The starting design is a 93-residue minibinder that lays a β-sheet and its adjoining loops against the target, the [ribosomal protein bS18]-alanine N-acetyltransferase of Weissella.

Target sequence: MDFTFRNETTTEELYAIAKAAYKGSPWSKQTFANDLKSKFARYMIIEADGEPIGFVGGTHLGEELEITNVAIVPGVQGQHLGERLLRQWLVGFDAGTRILLEVRQGNKRAIKLYERLGFIIYNIREDYYRDPKEDAYLMDVTLPLAAE

Starting binder: MSVREFRVEAGNLFIELKHVLKEPKSIDMVFLVRRKDENEWLPAKVFAYRLGEDVYLIHVSNNGPEDGFVPDDEDEEILAKAAEKVIELLKKE

The predicted pose of the binder on its target:
Amino acid sequence: MDFTFRNETTTEELYAIAKAAYKGSPWSKQTFANDLKSKFARYMIIEADGEPIGFVGGTHLGEELEITNVAIVPGVQGQHLGERLLRQWLVGFDAGTRILLEVRQGNKRAIKLYERLGFIIYNIREDYYRDPKEDAYLMDVTLPLAAE
Amino acid sequence: MSVREFRVEAGNLFIELKHVLKEPKSIDMVFLVRRKDENEWLPAKVFAYRLGEDVYLIHVSNNGPEDGFVPDDEDEEILAKAAEKVIELLKKE
């Protein structure tokens, strides 16, 4: 299985991947469309044998990059593909760039992934998420990432 | 007067500051926003990156946390101005 990466994408592609990855997309099509209009949006798609199987997206403002989505379709998870995608994507940003994200405190799998990349919790935003109500961990790391 | 009590009414929006995190190079803000003709308050994120002493690059998120406020172009301008007011209040604290 050959993995390849690209930055060009479409609203339809992002939504389809998110819908498959989460059994229902956390963002609407309109939200992805709006985000893709932003000159600050940065996306990468991971493909397996030419088929899109995941993406990462974020917002790049100066020396800070906020991750907004990391999605891998089911059936290929467990091969550290999220970590591989993030490492590949982050190659395109300068050393000294601070990478930030928000994650539900109960999302242990995602938190472990981010901790393997060197992210640490720098703050907690109480009752940030709705349905259900949940705190967010705010996590960050400054490039370059620690070696694998 | 206090940044913690920040509230504004602008355009078709009621806006209240819910969270603010001030850091050396950025200010991360979460507002609760309601359209005047609707009943639901939704979170909206606004991030200000410091370019210079009194100069910020302000980004209004296209959708706050999950299922948050989705701004149109006018809403983005209103929220950016609200963020500017919060930044000014933080300088006085």

All structures and outcomes here are computed, and none has been confirmed by experiment. Binder Phe47, Tyr49, Leu57 and His59 gather around target Leu61, while binder Lys45 pairs with target Glu66 and Glu102. Each variant is made from, and compared with, the best design so far, called the parent.

The complex bearing D28W and V70H is likely looser than the parent's. Binder Trp28 lies against target Glu66 and Leu100 but gives up the aspartate's salt bridge to Arg125, a plausible cost. Binder position 70 stays peripheral.

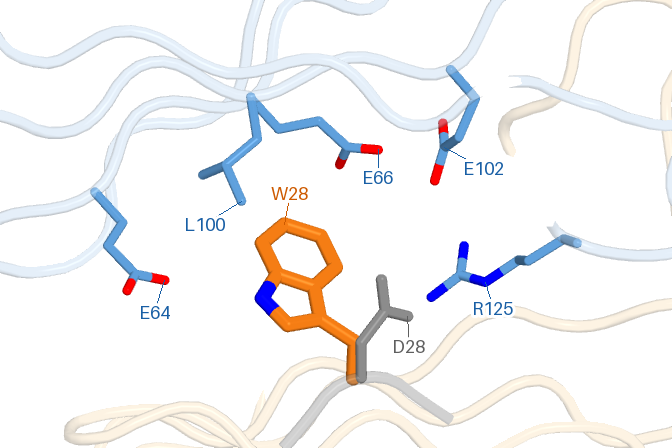
D28W near target Glu66, Leu100 and Arg125, with the old side chain gray, the new one orange and target residues blue. Dashes in these pictures mark polar contacts in a single prediction; a bond that most other predictions lack is treated as absent in the text.

Judged against the parent, the K45R and E66A variant has a looser predicted hold. Binder Arg45 keeps both salt bridges but sits near the like charge of target Arg125. Binder Ala66 loses the pairing with target Arg104, so either substitution could be responsible.

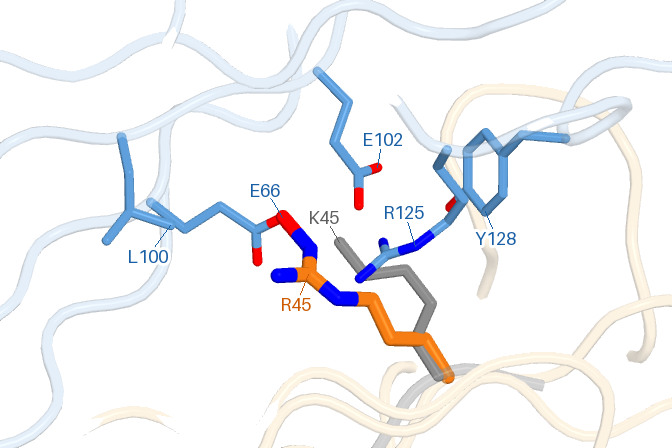
K45R among target Glu66, Glu102 and Arg125.

Given L21I and Y49L, binding is expected to diminish. Binder Tyr49 covers target residues Leu61 to Glu64 and hydrogen-bonds to the Glu63 backbone, whereas leucine, shorter and without a hydroxyl, only grazes this turn. Binder Ile21 keeps target Asn123 but loses Tyr122.

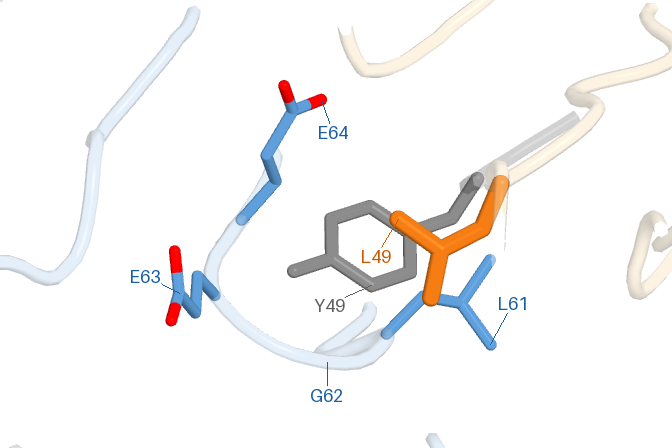
Y49L beside target Leu61, Gly62, Glu63 and Glu64.

Adding F47N and E66V should weaken binding. Binder Asn47 trades packing against target Leu61 and Glu64 for a hydrogen bond to target Glu66, and binder Val66 cannot pair with target Arg104. The new bond apparently does not repay these losses.

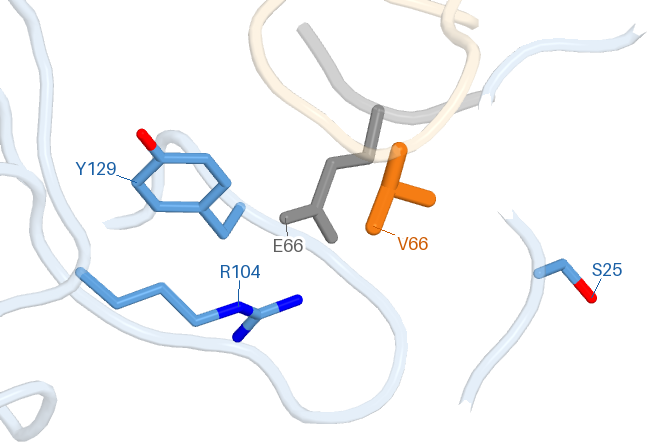
E66V with target Ser25, Arg104 and Tyr129.

With H59Y and P71L, the complex is likely less tight than the parent's. Binder Tyr59 reaches target Phe40, while binder Leu71 makes no lasting contact. Elsewhere, binder Glu40 loses its salt bridge to target Arg130 and binder Asn62 its hydrogen bond to target Asp35, which may outweigh the gains.

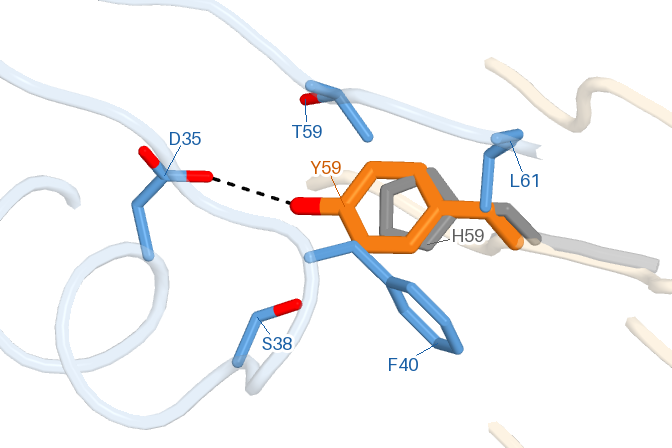
H59Y near target Phe40, Thr59 and Leu61.

The F47L and S61M variant is predicted to hold the target more firmly than the parent does. Binder Leu47 retains contact with target Leu61, and binder Met61 reaches target Thr59 and Glu66, where serine had no stable partner. The long, flexible methionine plausibly fills unused space, although binder Asp67 also gains contacts with target Pro26 to Ser28, and neither substitution is tested alone. Both are carried forward.

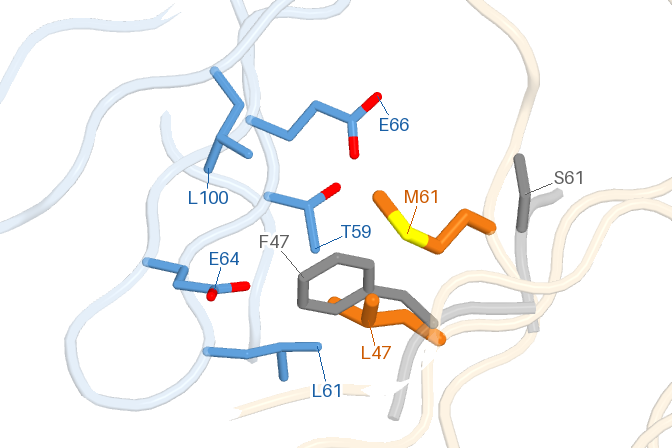
F47L and S61M with target Thr59, Leu61, Glu64 and Glu66.

Given L21T and S26R, expected binding is essentially unaltered. Binder Thr21 hydrogen-bonds to target Arg125. Binder Arg26 replaces a hydrogen bond to target Glu64 with salt bridges to target Glu64 and Glu66, but its approach to target Arg98 may offset them. The parent is retained.

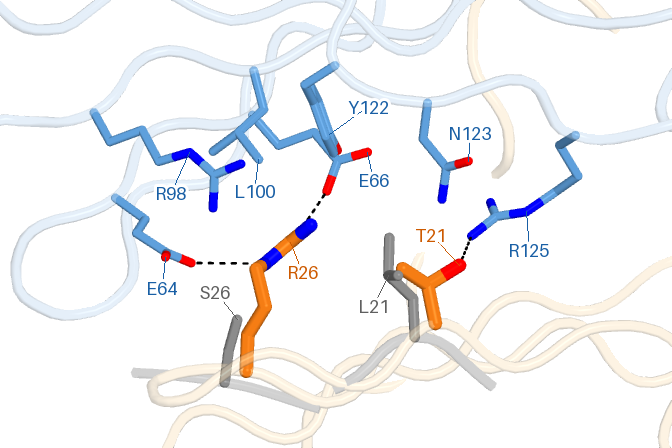
S26R and L21T among target Glu64, Glu66, Arg98 and Arg125.

Introducing L21A and D28E should make binding much weaker. Binder Ala21 sheds most of leucine's light contacts. Binder Glu28 still pairs with target Arg125, but its charge now lies near target Glu66 as well as Glu102, suggesting greater repulsion from this acidic patch.

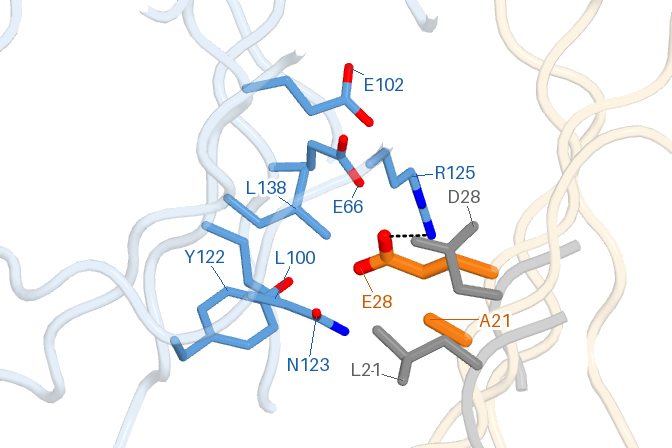
D28E and L21A with target Glu66, Glu102, Tyr122 and Arg125.

The complex formed with K45D and N62S is likely looser than with the parent. Binder Asp45 gains a hydrogen bond to target Tyr128, but the charge reversal removes the salt bridges to target Glu66 and Glu102, probably the greater effect. Binder Ser62 keeps the bond to target Asp35 but no longer rests on Trp27 and Thr31.

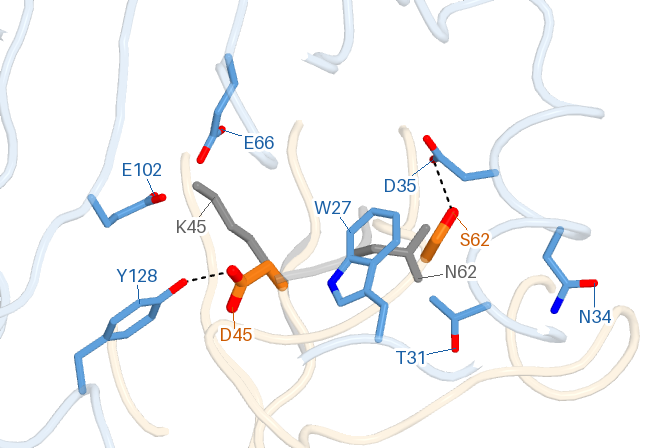
N62S and K45D with target Trp27, Asp35, Glu102 and Tyr128.

Relative to the parent, the modelled hold of the K25R and S26Q variant is neither firmer nor looser. Binder Arg25 preserves the salt bridge to target Glu63, and binder Gln26 the hydrogen bond to target Glu64. The chemistry changes little, and neither substitution is kept.

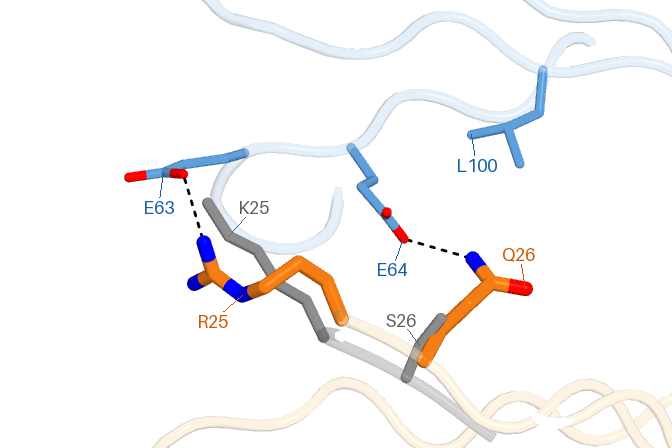
K25R and S26Q beside target Glu63 and Glu64.

With H19Y and V70E, binding is expected to improve. Binder Tyr19 keeps histidine's contact with target Arg125, extends to Tyr128 and hydrogen-bonds to the Glu126 backbone. Binder Glu70 hydrogen-bonds to target Ser28 and Thr31, where valine only skimmed the surface. Both longer, polar side chains may contribute, and both enter the parent.

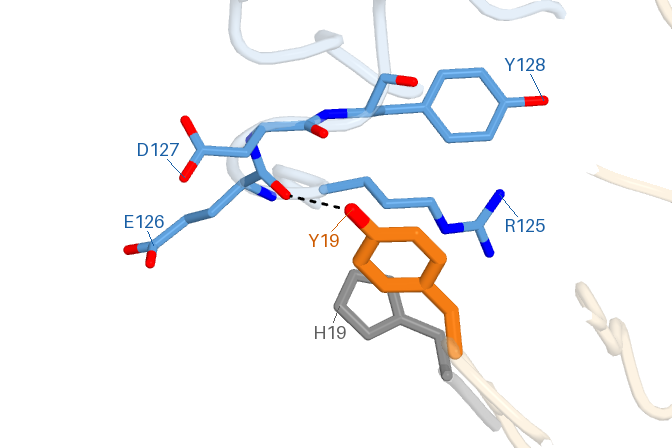
H19Y against target Arg125, Glu126 and Tyr128.

Adding Y19F and P65K should weaken binding. Lacking the hydroxyl, binder Phe19 loses the bond to the target Glu126 backbone and exchanges target Tyr128 for Leu138. Binder Lys65 merely brushes target Pro26 and Trp27. The hydroxyl may therefore matter, though removing proline could also loosen the loop.

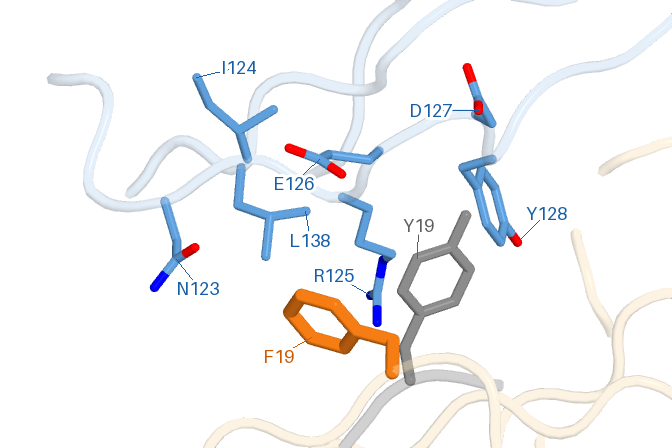
Y19F with target Arg125, Glu126, Tyr128 and Leu138.

The complex bearing P43K and N62P is likely tighter than the parent's. Binder Lys43 lies along target Tyr128 and hydrogen-bonds to its backbone, engaging a previously idle position. Binder Pro62 trades a hydrogen bond to target Asp35 for packing against Trp27 and Asp35, and its ring may steady the loop. This variant becomes the parent.

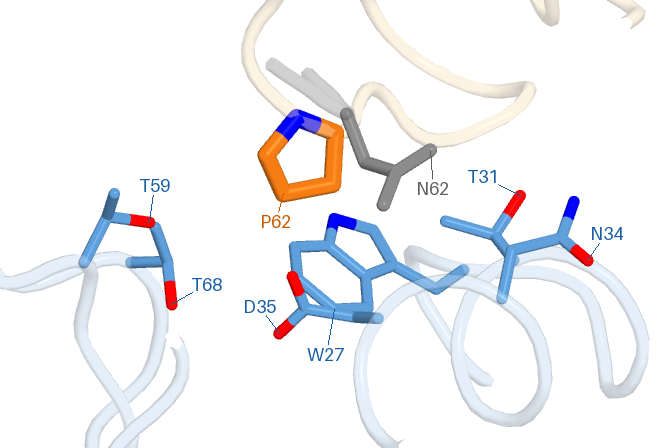
N62P near target Trp27, Thr31 and Asp35.

Judged against the parent, the E23Q and E66G variant has about the same predicted hold. Binder Gln23 turns a salt bridge with target Arg98 into a hydrogen bond. Binder Gly66 loses target Arg104 but bonds through its backbone to Arg130, perhaps in compensation. The parent stands.

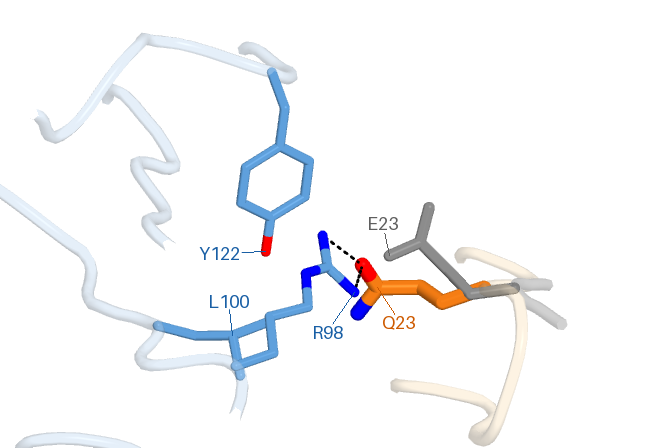
E23Q with target Arg98, Leu100 and Tyr122.

Given D28E and E66D, diminished binding is expected. Binder Glu28 has the same charged neighbours as before, and binder Asp66 keeps target Arg104 while adding Tyr129 and Arg130. These local contacts do not explain the decline, though losses at binder Leu21, Met61 and Asn63 may contribute.

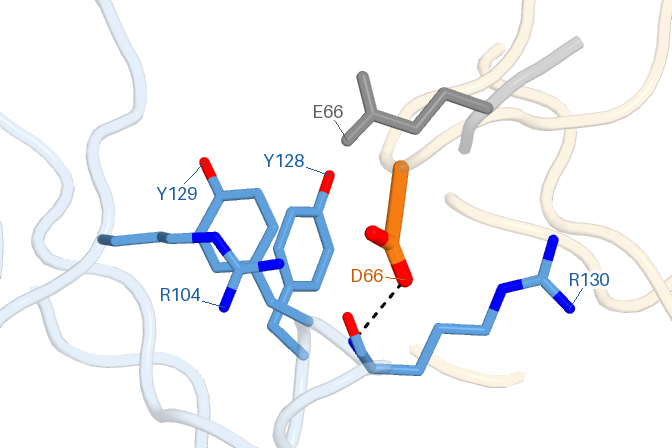
E66D near target Arg104, Tyr129 and Arg130, with the old binder laid onto the new pose.

Introducing H59L and P65M should make binding far weaker. Binder Leu59 loses histidine's contacts with target Phe40 and Leu61, and binder Met65 lies on target Tyr128 and Tyr129 instead of Pro26 and Trp27. The binder shifts as a whole and its Met61 loses packing, suggesting that one or both original residues help to seat it.

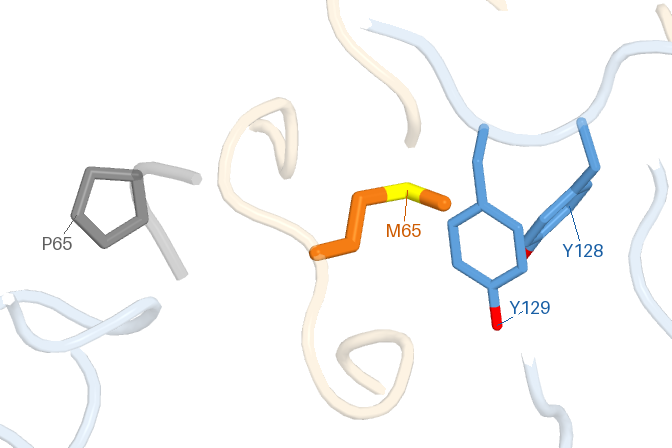
P65M near target Tyr128 and Tyr129, with the old binder superimposed on the new pose.

With K45Q and P62G, the complex is likely much looser than the parent's. Neutral Gln45 in the binder cannot form salt bridges to target Glu66 and Glu102, and binder Gly62 has no side chain to meet target Trp27 and Asp35. Neighbouring loop contacts also disappear, consistent with added flexibility.

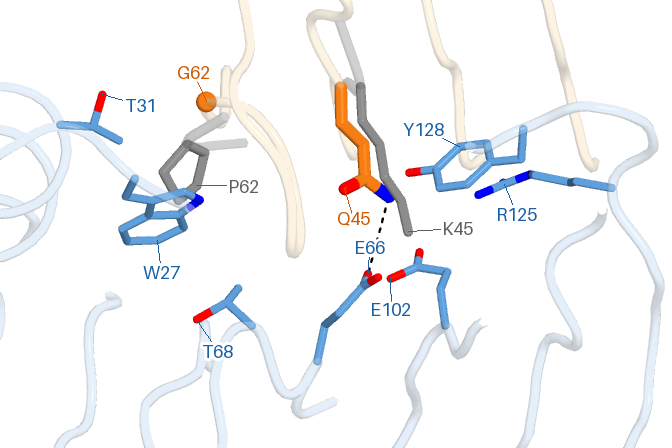
K45Q and P62G with target Trp27, Glu66 and Glu102.

The K43M and Y49L variant's predicted hold is looser than the parent's. Binder Met43 still touches target Tyr128, and binder Leu49 target Leu61 and Gly62. Neither retains its predecessor's hydrogen bond to the target backbone, at Tyr128 and Glu63 respectively, so packing alone seems an incomplete replacement.

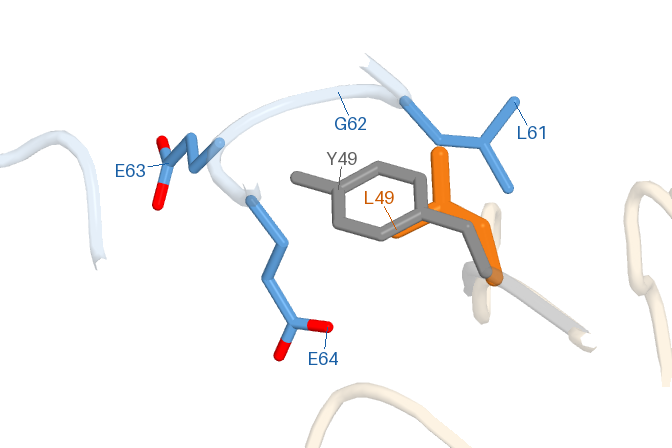
Y49L alongside target Leu61, Gly62, Glu63 and Glu64.

The best design carries H19Y, P43K, F47L, S61M, N62P and V70E. It is predicted to bind far better than the starting design, with a confidently modelled interface.

Final binder: MSVREFRVEAGNLFIELKYVLKEPKSIDMVFLVRRKDENEWLKAKVLAYRLGEDVYLIHVMPNGPEDGFEPDDEDEEILAKAAEKVIELLKKE

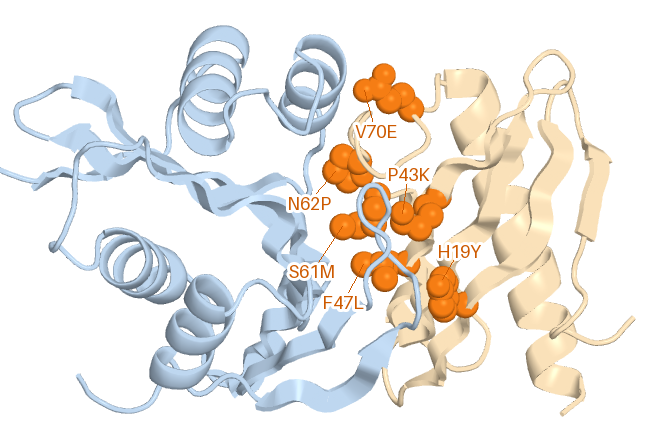
The whole final complex, with the target pale blue, the binder pale orange and side chains that differ from the start as orange spheres.

Because substitutions come in pairs, preferences at single positions remain inferences. The predictions favor a binder that covers target Phe40, Thr59 and Leu61 with a cluster of Leu47, Tyr49, Leu57, His59 and Met61, and sets a rigid Pro62 against target Trp27. They favor side chains that both pack and hydrogen-bond to the target backbone, as binder Tyr19, Lys43 and Tyr49 do, and an acceptor at binder position 70 for target Ser28 and Thr31. Charge appears best matched by binder Lys45 facing target Glu66 and Glu102, with the short Asp28 facing target Arg125.

Binder positions 23, 25 and 26 tolerate the polar replacements tried. The predictions disfavor variants that lengthen binder residue 28, neutralize or reverse the charge at 45, remove the hydrogen bonds to the target backbone, or give up the packing at binder positions 59 and 62, even when new contacts appear elsewhere.